The target is a DUF317 domain-containing protein from the Terrabacteria group, possibly a single domain of it. Its site spans several strands and the adjoining loops, where acidic side chains lie among exposed leucines, glycines and arginines.

Target sequence: MTGRFATARWAVVEDLGEGRWRLAITDEADDELGSFGLGVEGPWDPDVEPHVAFVLTQVGLALRGRRPWRDDELGAHRAPVLPLG

The starting design is a 67-residue minibinder with three helices: MSERYRFEFTLEELEVLMRALLEYRKYMKRNPNVSPEEREIYIRVRREVYGQFSEGEFDYVERKLQQ

Here is the predicted structure of the unmutated complex.
Amino acid sequence: MTGRFATARWAVVEDLGEGRWRLAITDEADDELGSFGLGVEGPWDPDVEPHVAFVLTQVGLALRGRRPWRDDELGAHRAPVLPLG
Amino acid sequence: MSERYRFEFTLEELEVLMRALLEYRKYMKRNPNVSPEEREIYIRVRREVYGQFSEGEFDYVERKLQQ
Repeated sequence: MTGRFATARWAVVEDLGEGRWRLAITDEADDELGSFGLGVEGPWDPDVEPHVAFVLTQVGLALRGRRPWRDDELGAHRAPVLPLG
Repeated sequence: MSERYRFEFTLEELEVLMRALLEYRKYMKRNPNVSPEEREIYIRVRREVYGQFSEGEFDYVERKLQQ
């Protein structure tokens, strides 16, 4: 786990339409290190965002900061991450 | 945008489309000259491609993309 995501810098949650979302983990250069299905559908707030934090902990990552999520220009929510432990 | 095309793809063929979308996303993030209209088209294509996967198929392809 830590090896694959050792250079992780961002969680990127892409809007796929119809309440569906895709979580990707990227490094600083935006190269995708891994991606995950979320298993939930719905609006970003309040349905999807809390579940993303749970999924991140399952792969050894935590969101960085108090209000970490920002919108990007490609229809995604992004937040900085750091390894747990 | 009046004409629409329909294609049928195997799961293996959809994997190729997903790899292409990942490379195009990197291009878009790194190229300051990408127009808002092109971004909207990319988002729509992404929705169409991902809309074809069941949950199990999505998990399978995502694992393959990491190899």

All structures and binding effects here are computed, and none is measured. Each variant makes two edits to the working design, the best binder so far. Target residues are labelled as such, and all others belong to the binder.

The first variant makes I43→Y and Y50→I in helix 2. I43 rests on target L74, while Y50 lies against target L16 and R22 and hydrogen-bonds to target R20 and R22. The edits are predicted to destabilize the complex. The variant cannot be placed reliably, but tyrosine may be too bulky at 43, and isoleucine lacks the reach of the ring at 50.

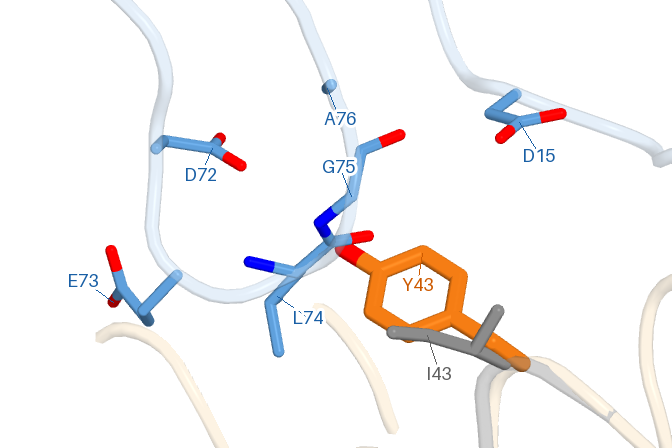
I43→Y is overlaid on the earlier pose, with the old side chain gray, the new one orange, and target residues including D15 and L74 blue. The close-ups each come from a single predicted structure, whose polar contacts are dashed; the text counts only contacts that most of the models share.

K26→G in helix 1 comes with F53→L in the loop after helix 2. K26 forms a salt bridge with target D31, and F53 only grazes target R20. With these edits, predicted affinity slips. No dependable pose emerges; glycine gives up the charge pair and may also loosen the helix.

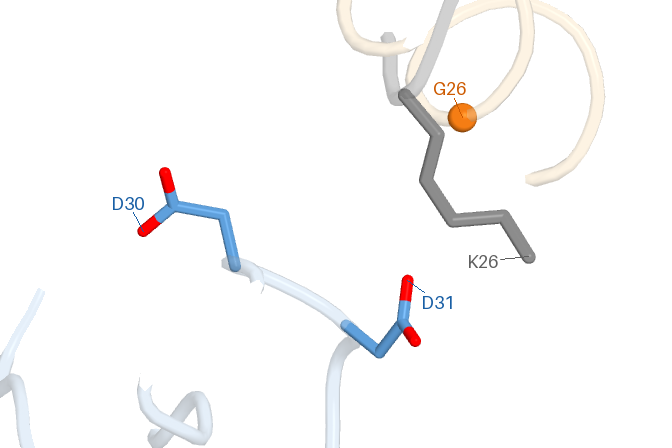
K26→G is shown beside target D30 and D31.

R46→N and Y50→Q change neighbors that both cover target L16. R46 also pairs with target E14 and hydrogen-bonds to the backbone of target D15 and L74. The computed effect on binding is a reduction. The new contacts are uncertain, but small neutral amides probably replace neither the charge nor the packing surface.

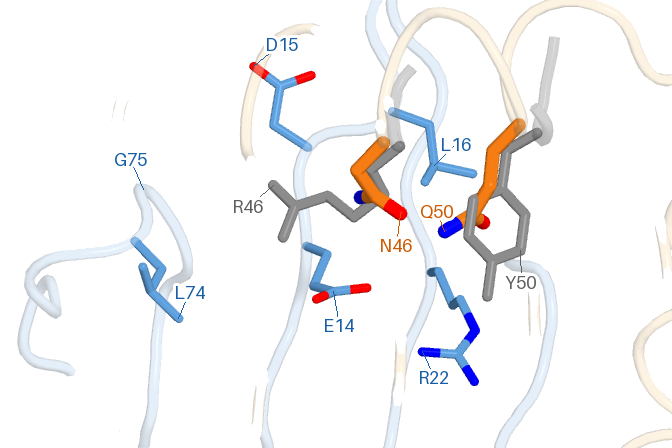
R46→N and Y50→Q appear with target E14, D15, L16, R22 and L74.

K26→N and R30→L replace helix 1 residues that form salt bridges with target D31; R30 also bonds to the backbone of target A29. Modelled binding drops. The pose is unresolved, though removing positive charge beside an acidic loop is a plausible cause.

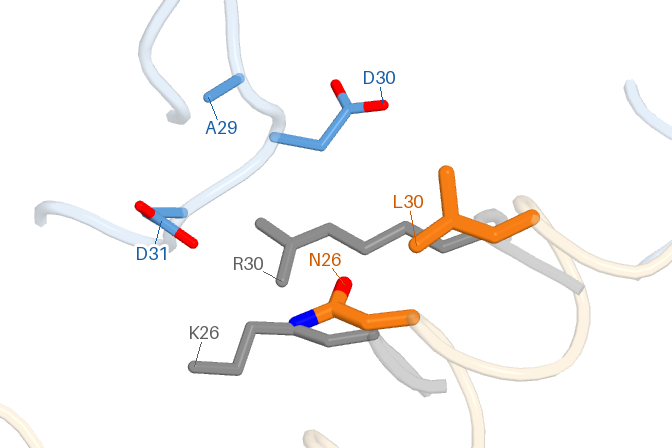
K26→N and R30→L are drawn with target A29, D30 and D31.

Y42→F alters a helix 2 contact with target L74. Q66→N shortens a helix 3 residue that bonds to target R4 and touches target G34. According to the prediction, this variant binds about as well as the working design, which is kept. F42 still meets target L74, and N66 bonds to target R4 and S35. Both conservative edits seem to preserve their roles.

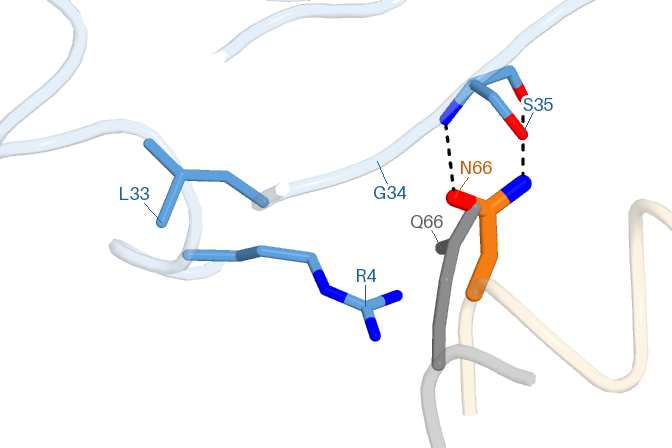
Q66→N is shown near target R4, G34 and S35.

R47→N replaces a helix 2 residue that pairs with target D15 and lies over target L16 and G17. D59→A changes a helix 3 residue that just brushes target G37. Predicted binding after these edits is weaker. With no trustworthy pose, the lost arginine is the likelier cause, since it made the more substantial contact.

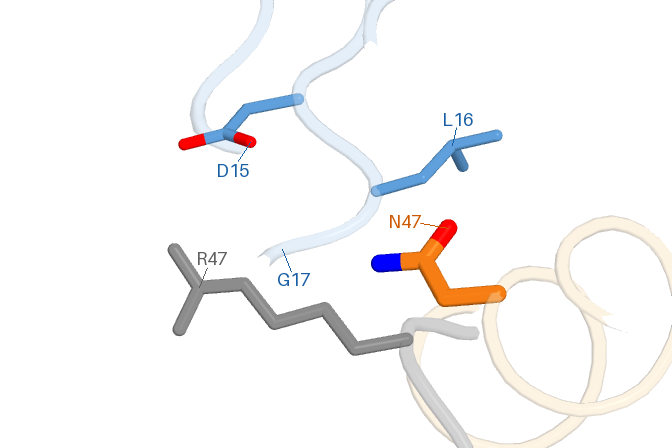
R47→N appears with target D15, L16 and G17.

I43→Y, at the contact with target L74, is now paired with F58→M in helix 3, where the ring sits against target R22, F36 and G37. The computed outcome is a less stable complex. The binder's placement is uncertain. Both variants carrying Y43 lose ground, which suggests crowding, although neither isolates that edit.

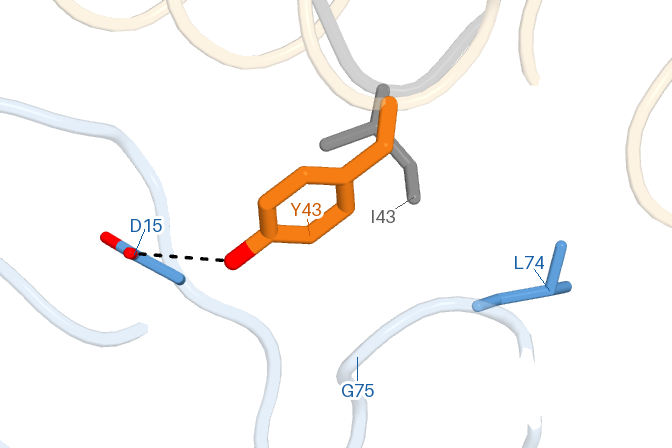
I43→Y is drawn beside target D15, L74 and G75.

L22→Q changes a helix 1 residue that scarcely reaches target R22 and E32, and S54→D changes a loop residue with no lasting target contact. Predicted affinity climbs, and this variant becomes the working design. Q22 hydrogen-bonds to target E32, while D54 stays out of the interface. Nearby, R25 gains a salt bridge to target D30 and K29 loses its bridge to target D72. An amide probably suits this charged patch better than leucine, though D54 may contribute indirectly.

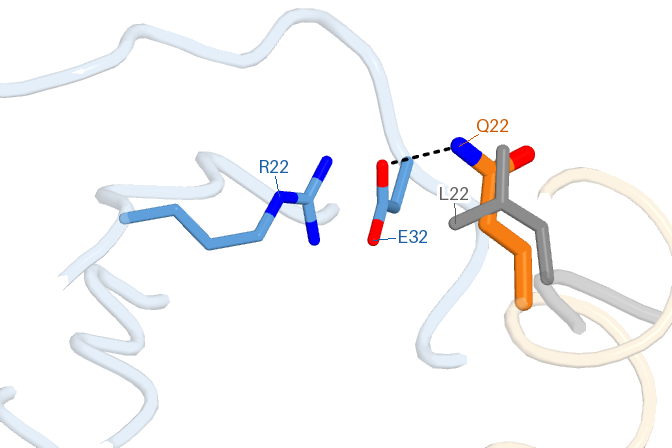
L22→Q is shown with target R22 and E32.

M28→I alters a helix 1 contact with target L74, and Y50→E replaces the ring over target L16 and R22. Judged against the working design, the modelled effect on binding is a large reduction. No reliable pose is found. Glutamate would cover a leucine poorly and may be repelled by target E14.

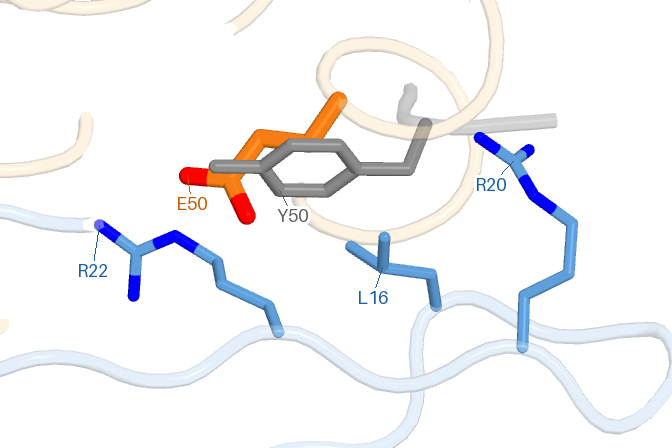
Y50→E appears beside target L16, R20 and R22.

M28→L and K29→R change adjacent residues that both touch target L74, with K29 also near the like charge of target R78. Computed binding rises, and both edits are carried forward. L28 keeps its hydrophobic contact. R29 forms salt bridges with target D30 and D72 and lies against target L74 and R78. Its broad guanidinium group may link the acidic loops well enough to offset the repulsion, though the credit cannot be divided between the edits.

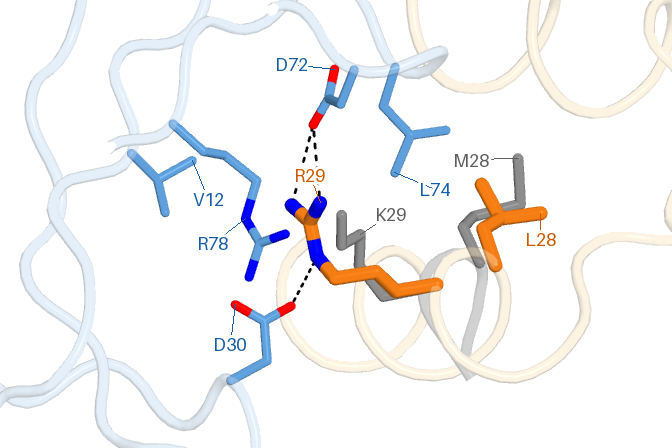
K29→R and M28→L are drawn with target D30, D72, L74 and R78.

Q22→L replaces the amide bonded to target E32, and Y50→R replaces the ring on target L16 and R22. This variant is predicted to bind worse than the working design. L22 touches target E32 without a hydrogen bond. R50 gains a salt bridge with target E14 but brings positive charge close to target R22. That repulsion and the lost hydrogen bonds likely outweigh the new pairing.

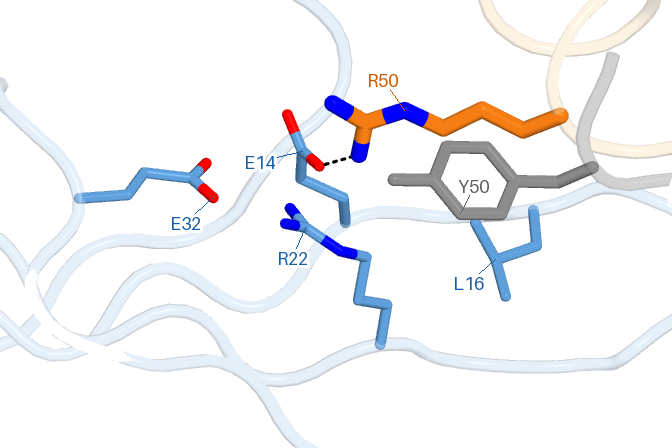
Y50→R is shown among target E14, L16, R22 and E32.

K26→S and R29→D change the residues that pair with target D31 and with target D30 and D72, respectively. Binding is expected to be much weaker. The variant has no convincing pose, which fits with exchanging two positive charges for a negative one opposite acidic loops.

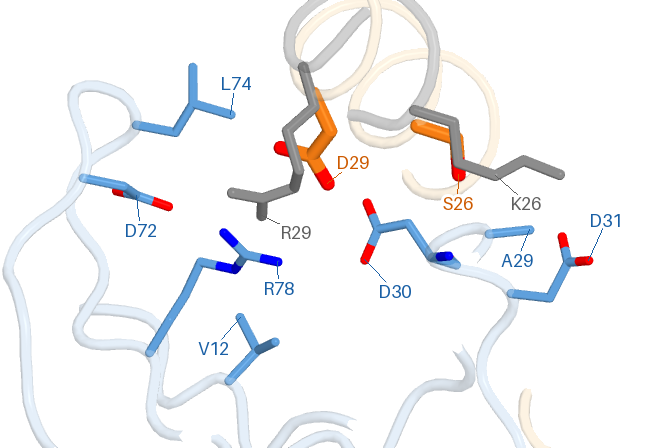
R29→D and K26→S are overlaid on the earlier pose, near target D30, D31, D72 and R78.

K26→N and R47→I replace the salt-bridge partners of target D31 and D15. The edits greatly destabilize the modelled complex. N26 still touches target D30 and I47 still covers target L16 and G17, but the salt bridges are gone, as are those from R25 and R29 to target D30. Packing alone appears insufficient here.

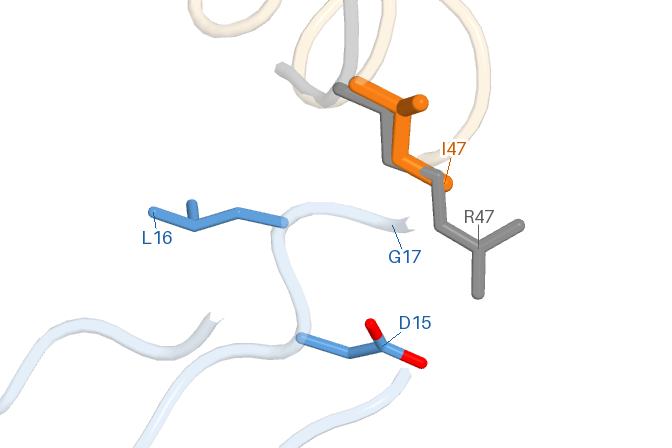
R47→I appears with target D15, L16 and G17.

R39→K changes a helix 2 residue that pairs with target E73 and touches target L74. F58→V shrinks a side chain now resting on target L16, R22 and G37. Predicted affinity climbs sharply, and both edits enter the working design. K39 keeps the salt bridge, and V58 touches only target R22. Elsewhere, F53 gains a backbone hydrogen bond with target R20, and E55 settles on target G37 and bonds to the backbone of target L38. The smaller valine may let the start of helix 3 sit closer, though its effect is not separated from that of K39.

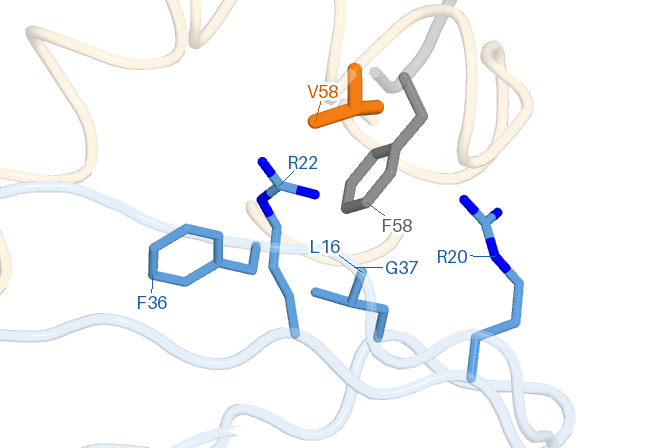
F58→V is drawn with target L16, R20, R22, F36 and G37.

Q22→L, at the hydrogen bond to target E32, is paired with G51→A in helix 2, where glycine has only a glancing contact with target R20. The predicted effect is reduced binding. L22 keeps packing but loses the bond, and A51 remains marginal. This supports a polar residue at 22, although alanine could carry its own cost.

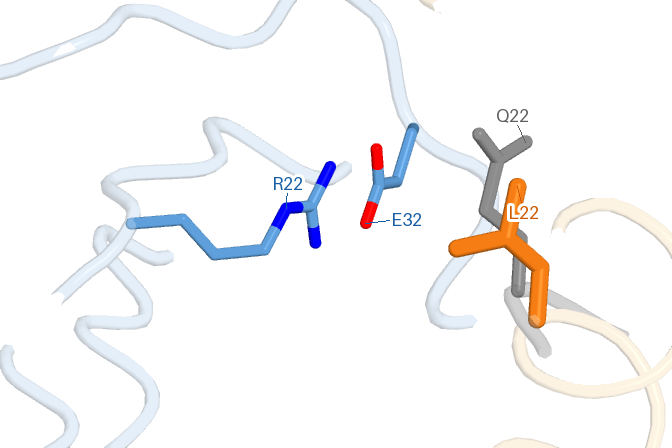
Q22→L is shown beside target R22 and E32.

R29→P replaces the arginine paired with target D72, and Y50→I replaces the tyrosine on target L16. Modelled binding drops steeply. Contacts cannot be assigned with confidence, but proline probably distorts helix 1, adding to the loss of a charge and an aromatic surface.

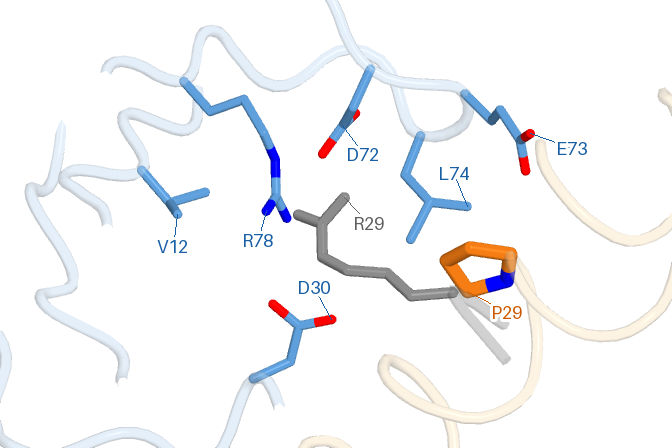
R29→P appears near target D30, D72, L74 and R78.

K39→Y changes the partner of target E73. E55→Q changes a helix 3 residue bonded to the backbone of target L38 and G39. The prediction has this variant binding far worse than the working design. Y39 lies against target E73 and L74 without a salt bridge, and Q55 bonds to target R20 instead. V58 and D59 also lose contacts with target R22, suggesting that the carboxylate at 55 helps seat helix 3.

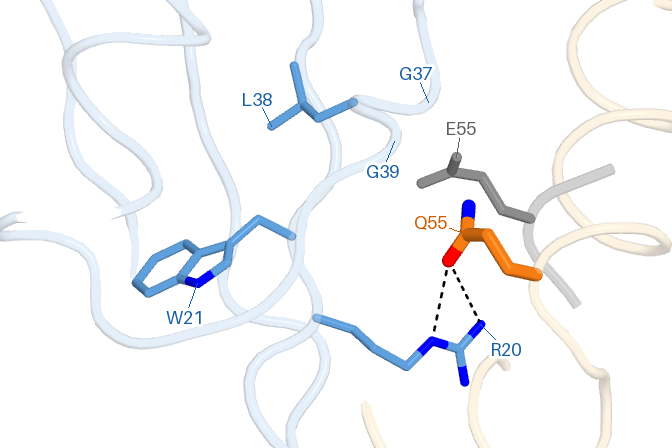
E55→Q is drawn with target R20, G37, L38 and G39.

Y50→L and E55→I put aliphatic side chains at the contacts with target L16 and the target G37–G39 loop. Computed binding is much weaker. L50 touches target L16 and R22, but I55 hardly reaches the target and the pose shifts. Isoleucine's side chain cannot accept hydrogen bonds, which may release helix 3 from the loop.

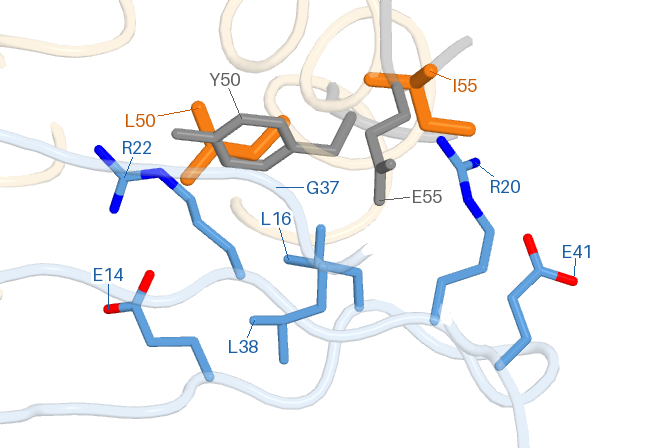
Y50→L and E55→I are shown with target L16, R20, R22, G37 and L38.

K26→R changes the partner of target D31, and E55→S shortens the residue bonded to target L38 and G39. The pair is predicted to destabilize the complex. R26 keeps the salt bridge and adds bonds to the backbone of target A29 and D30. S55, however, leaves the loop, and V58 and D59 again lose contacts with target R22. The losses on helix 3 probably outweigh any gain on helix 1.

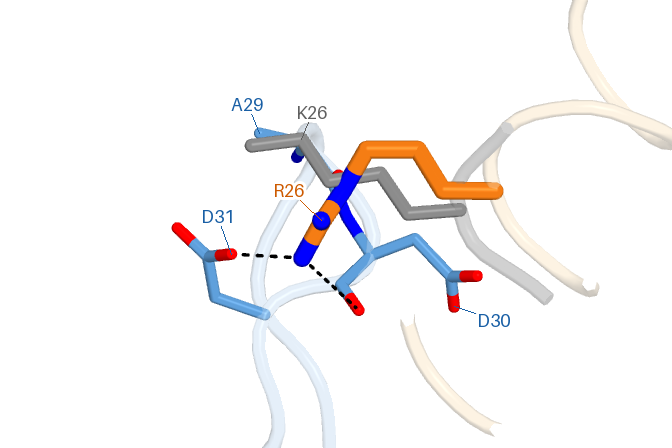
K26→R appears beside target A29, D30 and D31.

The best design overall carries L22→Q, M28→L, K29→R, R39→K, S54→D and F58→V. Its interface is modelled with confidence, and it is predicted to bind far better than the start.

Final sequence: MSERYRFEFTLEELEVLMRALQEYRKYLRRNPNVSPEEKEIYIRVRREVYGQFDEGEVDYVERKLQQ

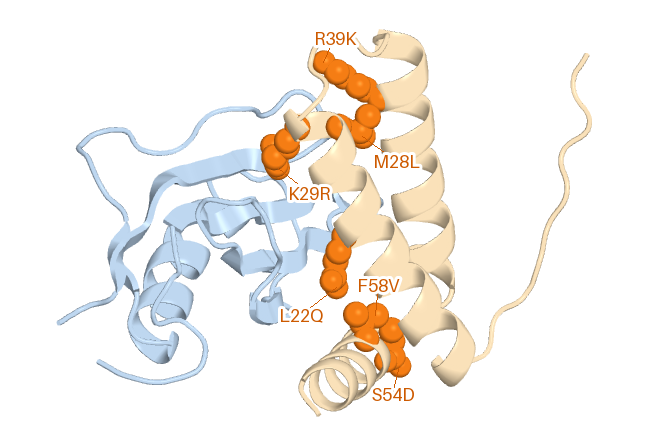
The final complex shows the target in pale blue and the binder in pale orange, with side chains changed from the start as orange spheres.

The predictions favor a binder that meets the target's acids with long, positive side chains: K26 at target D31, R29 at target D72, K39 at target E73, R25 and R46 at target E14, and R47 at target D15. Among these charges, aliphatic L28 and I43 cover target L74, and Y50 covers target L16. The predictions also favor a hydrogen-bonding amide at 22 for target E32. On helix 3, they favor a compact valine at 58 together with glutamate at 55 for the backbone of target L38 and G39, an arrangement in which D59 pairs with target R22.

Because edits come in pairs, these preferences are inferences. The predictions argue against neutralizing or reversing the basic positions, putting glycine at 26 or proline at 29, and placing tyrosine at 43. Every variant that replaces Y50 or E55 is also predicted to bind worse, even when it gains other contacts.